# A nanobody along a strand and a helix of a KTSC domain

A tyrosine sits on a strand of the KTSC domain-containing protein from Agrilactobacillus composti, offering a binder both an aromatic ring and backbone hydrogen bonds. A helix runs nearby, and our nanobody spans the two. All structures and effects here come from computation, not from experiment.

The target: MIQLIELKLLSQSGNIVTYEFIVESEQRGQVQYNFESGQYRVEQQTITKYPTSYLVHLIAKLAEFSNLNQFPNSYTIAWY

The starting nanobody: QVQLQESGGGLVQPGGSLRLSCAASGSSISDLLLGWYRQPPGKQREWVATIDEDGEAAYADSVKGRFAISRDNAKNTVYLQMNDLKPEDTAVYYCNAGSRSDNSWGQGTQVTVSS

A model of the two together, with the target as the first chain:
Amino acid sequence: MIQLIELKLLSQSGNIVTYEFIVESEQRGQVQYNFESGQYRVEQQTITKYPTSYLVHLIAKLAEFSNLNQFPNSYTIAWY
Amino acid sequence: QVQLQESGGGLVQPGGSLRLSCAASGSSISDLLLGWYRQPPGKQREWVATIDEDGEAAYADSVKGRFAISRDNAKNTVYLQMNDLKPEDTAVYYCNAGSRSDNSWGQGTQVTVSS
């Protein structure tokens, strides 16, 4: 079974990107990610309903965007 | 509030191995997302690896197959095993501990890969 997080870029200001995320097309939240430092803040804490692996994949994907310096307007994270 | 202290950095030749440790104090790491980041000279900090409370790990493409993150909750410690080290792995390595809402950092340990 494939697990999904859908991302939508809400804003980028200074060194911070803000994404809306949707876990399994059900639970919504926002994450602010500082791409200079790797500091994050997750609001609405929707991910606490799901296994911590969702947080791992969310943060790892944002960190990958940061490593590439590319922040897509939308993205779907998928894993098994 | 968790405090993090990295250790195990040093000078190593290309192709060598090094194991970094990050000791946590002030609170348990059992529920935390743990990770390693690095900052190469003159560059911004970049993500290396993350491991969740269940041991599921993710890695940056540049280190897959060479680095392994692990956790020992009983010792309140996270590790980074670094094998087949390359000059581009030279950086200050930072331990990271994240809750489901934010993360915190250690002070860093220097790794230098040079002949």

Numbering is sequential along each chain, with no antibody scheme. Mutations are always in the binder, and each mutant is compared with its parent, the best design so far.

Initially, the binder's CDR3 loop follows the target strand from Gly38 through that tyrosine, Tyr40, to Val42. Leu33 in CDR1, and Asp52 and Glu53 in CDR2, meet the target helix, with framework residues extending the interface.

## CDR3 and the strand

Is Asp102 to Ser with Asn103 to His deleterious to binding? Prediction: yes, deleterious.

The parent's Asn103 hydrogen-bonds to the target's Gln39 and to the backbone of Gly38 and Tyr40. Histidine still packs there but makes none of those bonds, a plausible cost. Asp102 only grazes the strand, and serine finds no lasting contact.

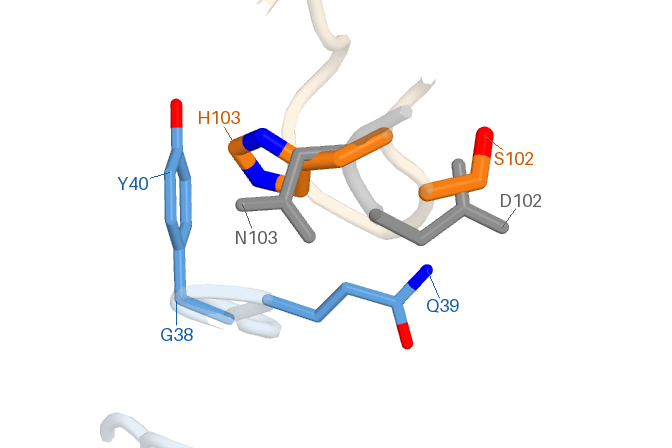
Asn103 to His and Asp102 to Ser by target Gly38, Gln39 and Tyr40, with the parent overlaid on the new pose, old side chains gray, new ones orange and target residues blue. Dashes in these pictures mark polar contacts in a single prediction; the text goes by what most predictions agree on, which may be fewer bonds.

Does binding survive Asp102 to Ala with Asn103 to Glu intact? Prediction: no, it weakens sharply.

The mutant has no reliable modelled placement. Unlike asparagine, charged glutamate cannot donate a side-chain hydrogen bond to a backbone carbonyl, which may matter on this strand, though Ala102 could share the blame.

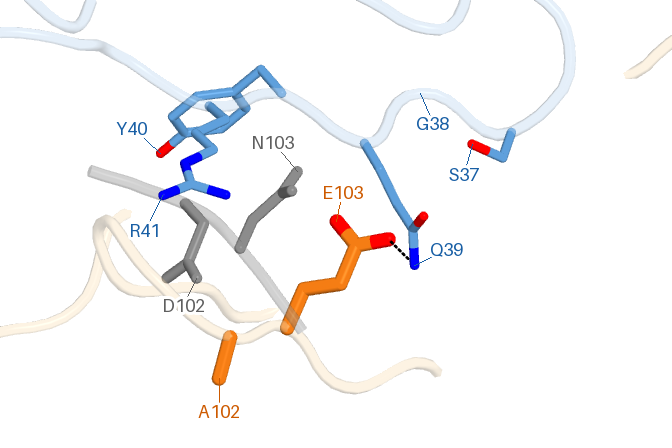
Asn103 to Glu and Asp102 to Ala by target residues Ser37 through Arg41.

Evaluate Ser99 to Asn with Asp102 to Leu: better binder, worse binder, or equivalent? Prediction: a much worse binder.

Ser99 bonds through its backbone to the target's Tyr40. Asparagine could in principle do likewise, but the mutant's position is too uncertain for contacts to explain the drop.

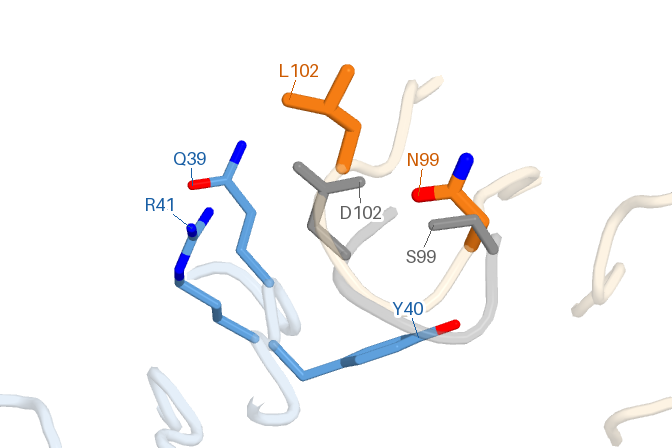
Ser99 to Asn and Asp102 to Leu by target Gln39, Tyr40 and Arg41.

Is Asn103 to Met likely to make the binder stickier? Prediction: no, far less sticky.

This single change leaves no dependable pose. Methionine replaces the amide with a greasy chain, suggesting that the strand's polar groups need a hydrogen-bonding partner here.

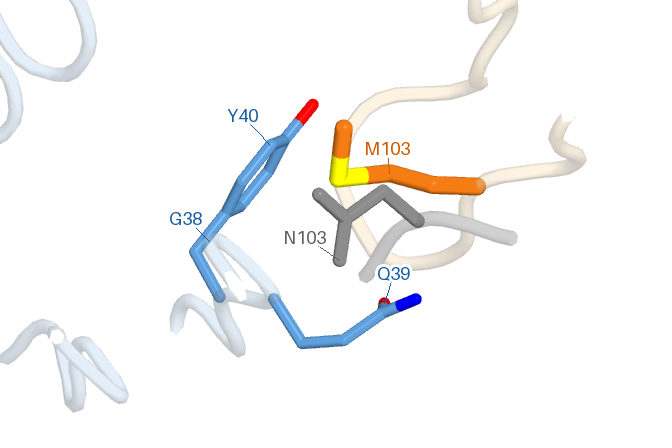
Asn103 to Met by target Gly38, Gln39 and Tyr40.

Briefly: Arg100 to Glu with Asp102 to Ile, and binding? Prediction: little effect.

Arg100 reaches the target's Thr48, Thr52 and Leu55. Glutamate instead lies along Tyr40, Arg41 and Val42, hydrogen-bonding to Gln39 and Val42, while Ile102 hardly makes contact. New strand contacts may offset those lost on the helix. The parent stays.

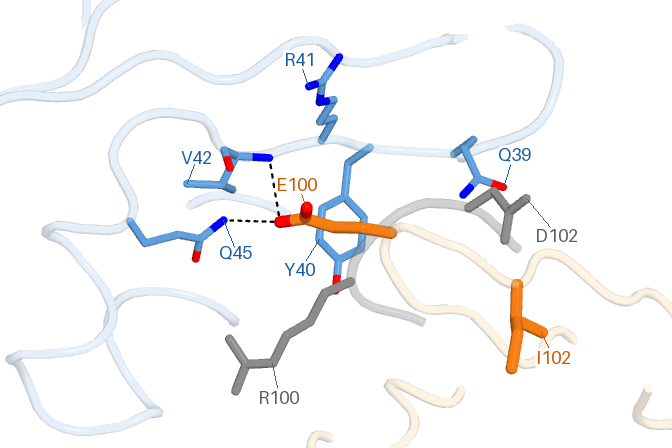
Arg100 to Glu and Asp102 to Ile by target Gln39 through Val42 and Gln45, with the parent overlaid on the new pose.

Is Gly98 to Ser with Asn103 to Ser deleterious? Prediction: yes.

Ser103 bonds to the backbone of the target's Ser37 and touches Gln39, but gives up asparagine's network, perhaps because it is too short. Position 98 stays at the margin of the interface.

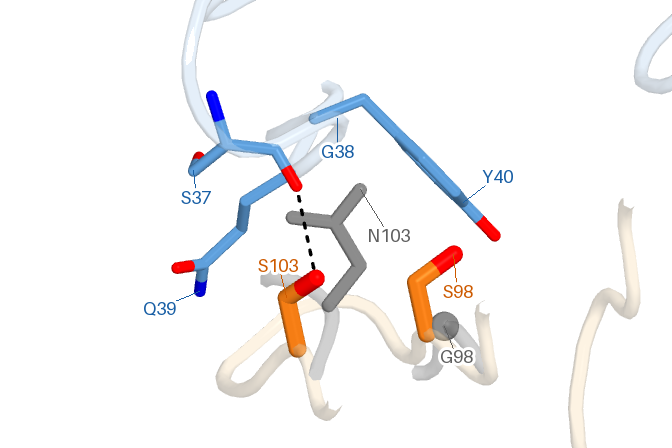
Asn103 to Ser and Gly98 to Ser by target Ser37 through Tyr40, with the parent overlaid on the new pose.

## The helix and the strand together

Does binding survive Asp52 to Asn with Asp102 to Gly intact? Prediction: yes, about intact.

The binder's Asp52 packs against the target's Thr52 and Val56, and asparagine keeps only Val56. Gly102 skims the strand as aspartate does. Neither negative charge seems essential, but without a gain the parent stays.

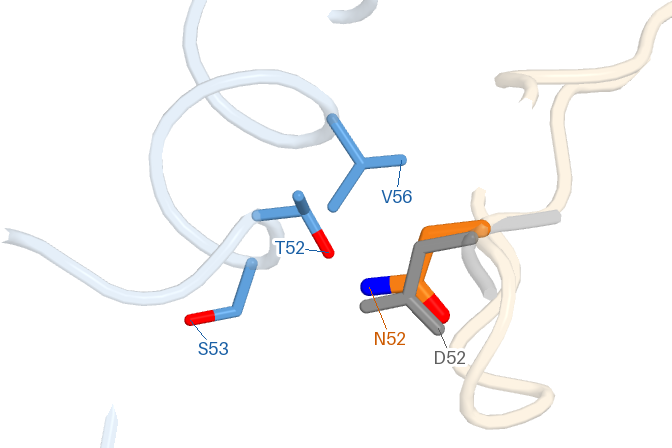
Asp52 to Asn by target Thr52, Ser53 and Val56.

Evaluate Leu33 to Thr with Asp52 to Asn: better, worse, or equivalent? Prediction: a worse binder.

Leu33 rests on a hydrophobic patch of the target helix formed by Leu55, Val56 and Ile59. The mutant cannot be placed with confidence. Since Asn52 is tolerated in the previous pairing, suspicion falls on the shorter, more polar threonine.

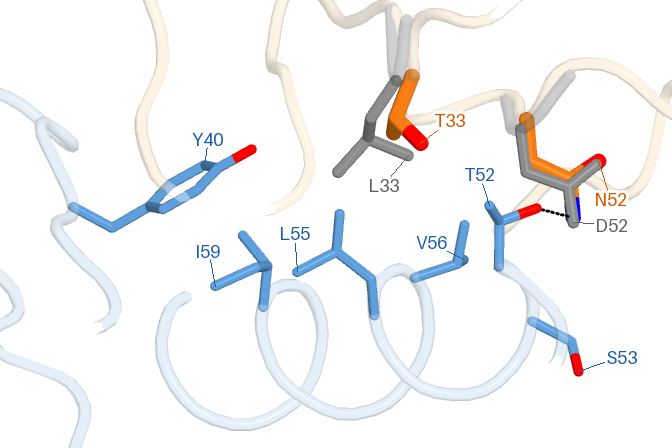
Leu33 to Thr and Asp52 to Asn by target Tyr40, Thr52, Ser53, Leu55, Val56 and Ile59.

Is Asn103 to Trp likely to make the binder stickier? Prediction: no, less sticky.

No trustworthy pose emerges. A bulky indole probably cannot reproduce the amide's close bonding to the target backbone.

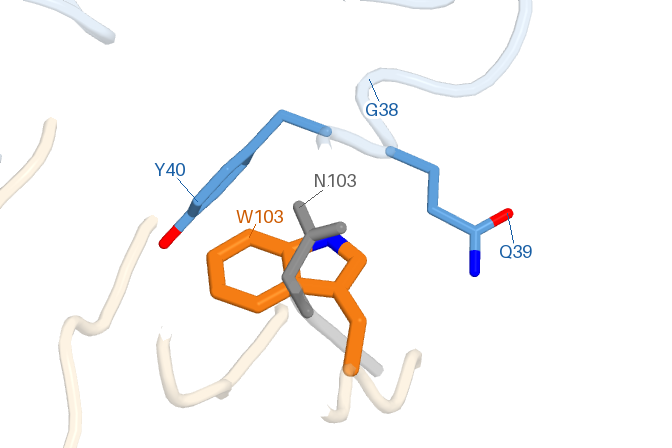
Asn103 to Trp by target Gly38, Gln39 and Tyr40.

Briefly: Leu33 to Ile with Asn103 to Tyr, and binding? Prediction: it is greatly impaired.

Isoleucine stays hydrophobic but branches closer to the backbone, while tyrosine puts another ring in the amide's place. With helix and strand contacts both altered and the pose uncertain, neither mutation can be singled out.

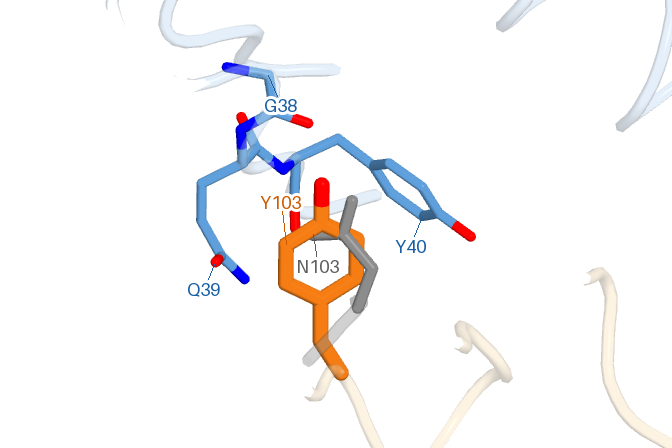
Asn103 to Tyr by target Gly38, Gln39 and Tyr40, with the mutant overlaid on the parent's pose.

Is Leu33 to Lys with Ser101 to Lys deleterious? Prediction: yes, strongly.

In the parent, Ser101 pairs backbone to backbone with the target's Val42. The mutant has no convincing placement. A charge against the hydrophobic patch under Leu33 could be costly, although Lys101 may contribute.

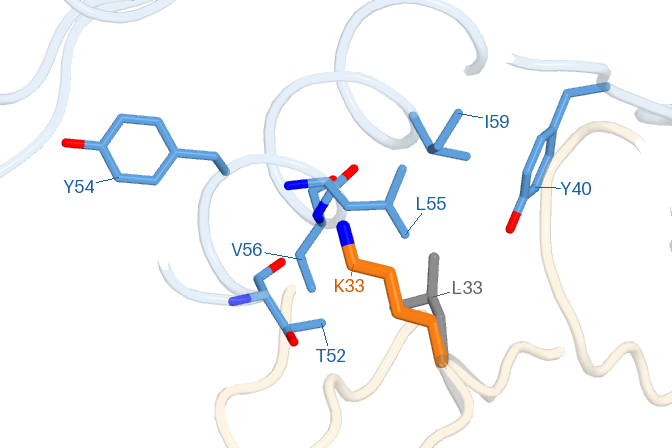
Leu33 to Lys by target Tyr40, Thr52, Tyr54, Leu55, Val56 and Ile59, with the mutant overlaid on the parent's pose.

Does binding survive Thr50 to Tyr intact? Prediction: yes, and it improves greatly.

Thr50, in CDR2, only brushes the target's Val56. Tyrosine reaches Ile59 and Ala60, apparently covering hydrophobic helix surface that threonine leaves unused. This mutation acts alone, so it earns the credit. The Tyr50 mutant becomes the parent.

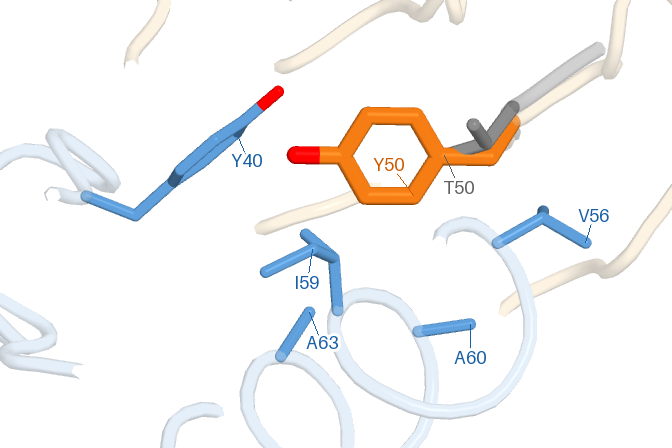
Thr50 to Tyr by target Tyr40, Val56, Ile59, Ala60 and Ala63.

Evaluate Gly98 to Ala with Ser99 to Leu: better, worse, or equivalent? Prediction: a worse binder.

Both new residues barely reach the strand, and position 99 loses its backbone bond to the target's Tyr40. The binder shifts, and its Tyr37 lets go of the target's Tyr33 and Gly38. That wider rearrangement may be the cost, despite new CDR2 bonds to the target's Thr52.

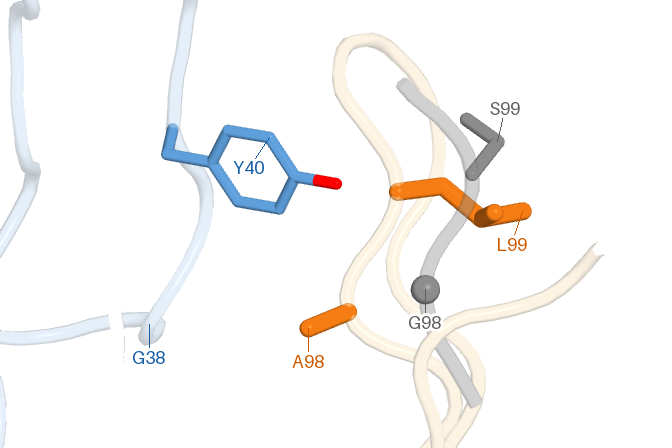
Ser99 to Leu and Gly98 to Ala by target Gly38 and Tyr40, with the parent overlaid on the new pose.

Is Leu33 to Tyr with Ser101 to Thr likely to make the binder stickier? Prediction: no, much less sticky.

Thr101 preserves the backbone pairing with the target's Val42. The new ring at 33 keeps target Leu55 and Val56 but trades Ile59 for Thr52. A poorer fit to the hydrophobic patch is plausible, though the pairing prevents proof.

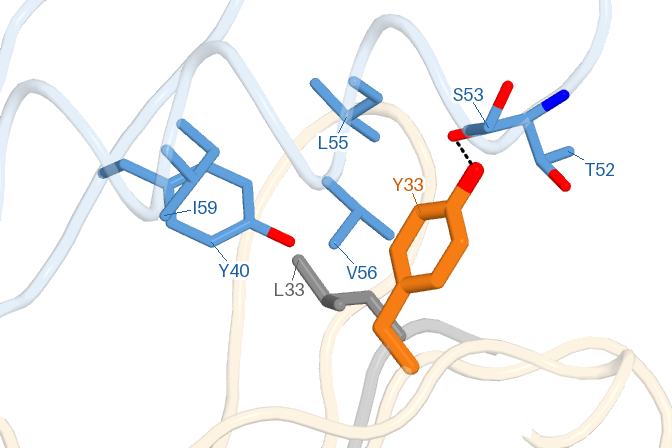
Leu33 to Tyr by target Tyr40, Thr52, Ser53, Leu55, Val56 and Ile59.

Briefly: Asp52 to Pro, and binding? Prediction: essentially no effect.

In this parent, Asp52 just packs against the target's Val56, and proline does the same. The contact seems not to require an acid. Aspartate is retained.

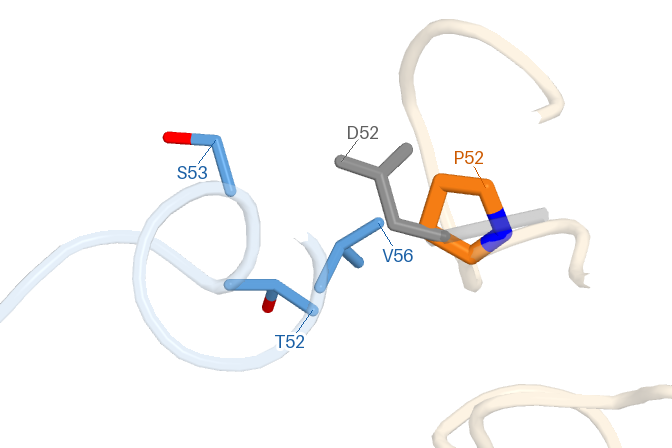
Asp52 to Pro by target Thr52, Ser53 and Val56.

## The CDR3 loop and its neighbors

Is Ser99 to Asp with Asn103 to Gln deleterious? Prediction: no, it is advantageous.

Gln103 keeps an amide and a bond to the backbone of the target's Tyr40, but makes fewer contacts than asparagine. Asp99 loses serine's backbone bond. Elsewhere, the binder's Arg45 gains a bond to the backbone of target Ser37, and Arg100 takes over from Ser101 in pairing with target Val42.

The local contacts do not explain the gain, which may come from the loop resettling. Both mutations carry forward.

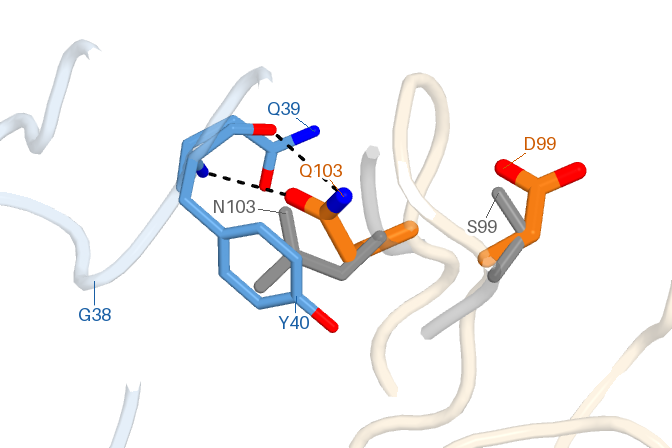
Asn103 to Gln and Ser99 to Asp by target Gly38, Gln39 and Tyr40.

Does binding survive Glu53 to Lys with Arg100 to Pro intact? Prediction: yes, and it improves.

Pro100 keeps the backbone bond with the target's Val42 and packs against Val42, Gln45 and Leu55, giving up arginine's bonds to target Gln44 and Tyr54. Its ring may steady the loop. Lys53 still touches the target's Thr52 but loses glutamate's hydrogen bond, while the binder's Asp52 gains one there and its Tyr50 now touches target Tyr40. The pair shares the credit and joins the parent.

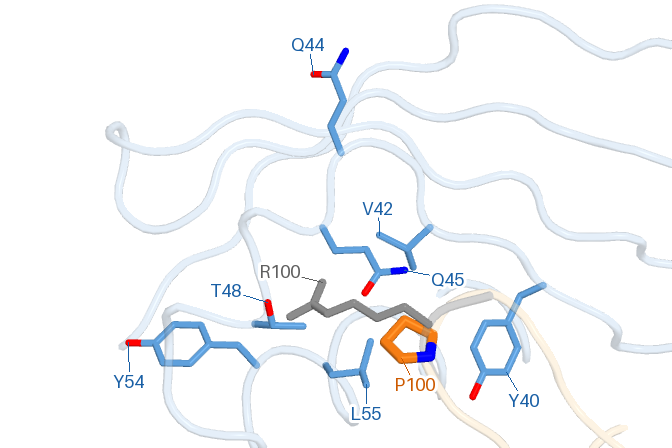
Arg100 to Pro by target Tyr40, Val42, Gln44, Gln45, Thr48, Tyr54 and Leu55.

## CDR2 between strand and helix

Evaluate Tyr50 to Trp: better, worse, or equivalent? Prediction: a much worse binder.

Tyr50 now bridges the target's Tyr40, Ile59 and Ala60. Tryptophan keeps the first two but loses Ala60, and the binder's Leu33 loses its own contact with Ile59. The larger ring may disturb the neighboring packing.

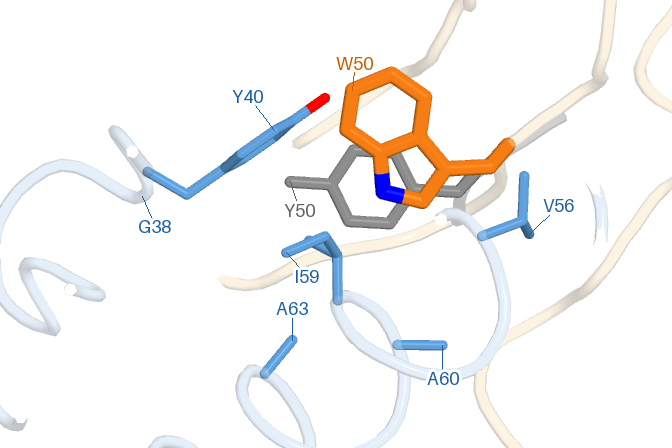
Tyr50 to Trp by target Gly38, Tyr40, Val56, Ile59, Ala60 and Ala63.

Is Tyr50 to Thr likely to make the binder stickier? Prediction: no, far less sticky.

Restoring threonine removes the bridge and leaves only a glancing touch on the target's Val56. The binder's Tyr37 also loses its bond to target Tyr33. Threonine appears too small for this space.

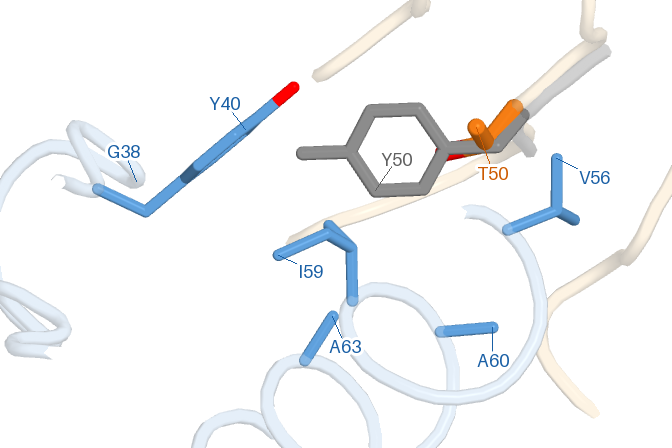
Tyr50 to Thr by target Gly38, Tyr40, Val56, Ile59, Ala60 and Ala63.

## The whole interface

The best design carries Thr50 to Tyr, Glu53 to Lys, Ser99 to Asp, Arg100 to Pro and Asn103 to Gln. Its modelled interface is confident, and it is predicted to bind far better than the start.

Its sequence: QVQLQESGGGLVQPGGSLRLSCAASGSSISDLLLGWYRQPPGKQREWVAYIDKDGEAAYADSVKGRFAISRDNAKNTVYLQMNDLKPEDTAVYYCNAGDPSDQSWGQGTQVTVSS

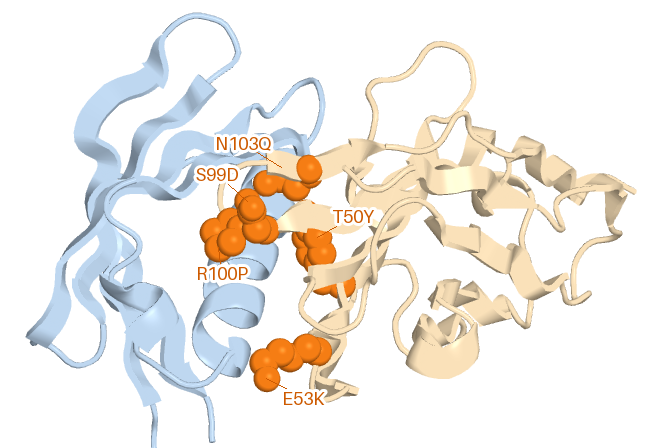
The final complex, with the target pale blue, the binder pale orange and side chains that differ from the start as orange spheres.

What does this target want? On its hydrophobic face, the predictions favor a close fit. Tyrosine at binder position 50 spans the target's Tyr40, Ile59 and Ala60, where threonine seems too small and tryptophan too large. Leucine at 33 covers target Leu55, Val56 and Ile59. Every mutant replacing it fares worse, though each carries a second change.

Along the strand, the predictions favor an amide at 103, asparagine or glutamine, bonding to target Gln39 and the Tyr40 backbone, as both do in the starting and final designs respectively. Methionine and tryptophan are best avoided there, and mutants with histidine, glutamate, serine or tyrosine also lose ground. Proline at 100, tested alongside Lys53, suits the backbone pairing with target Val42. Binder positions 52 and 102 look more forgiving.

The framework's Tyr37, Gln44, Arg45, Trp47 and Trp105 complete the modelled interface but are never varied. Around them, the computed preference is for well-fitted hydrophobic side chains on the helix, with no charge on its greasy patch, and hydrogen-bonding partners along the strand.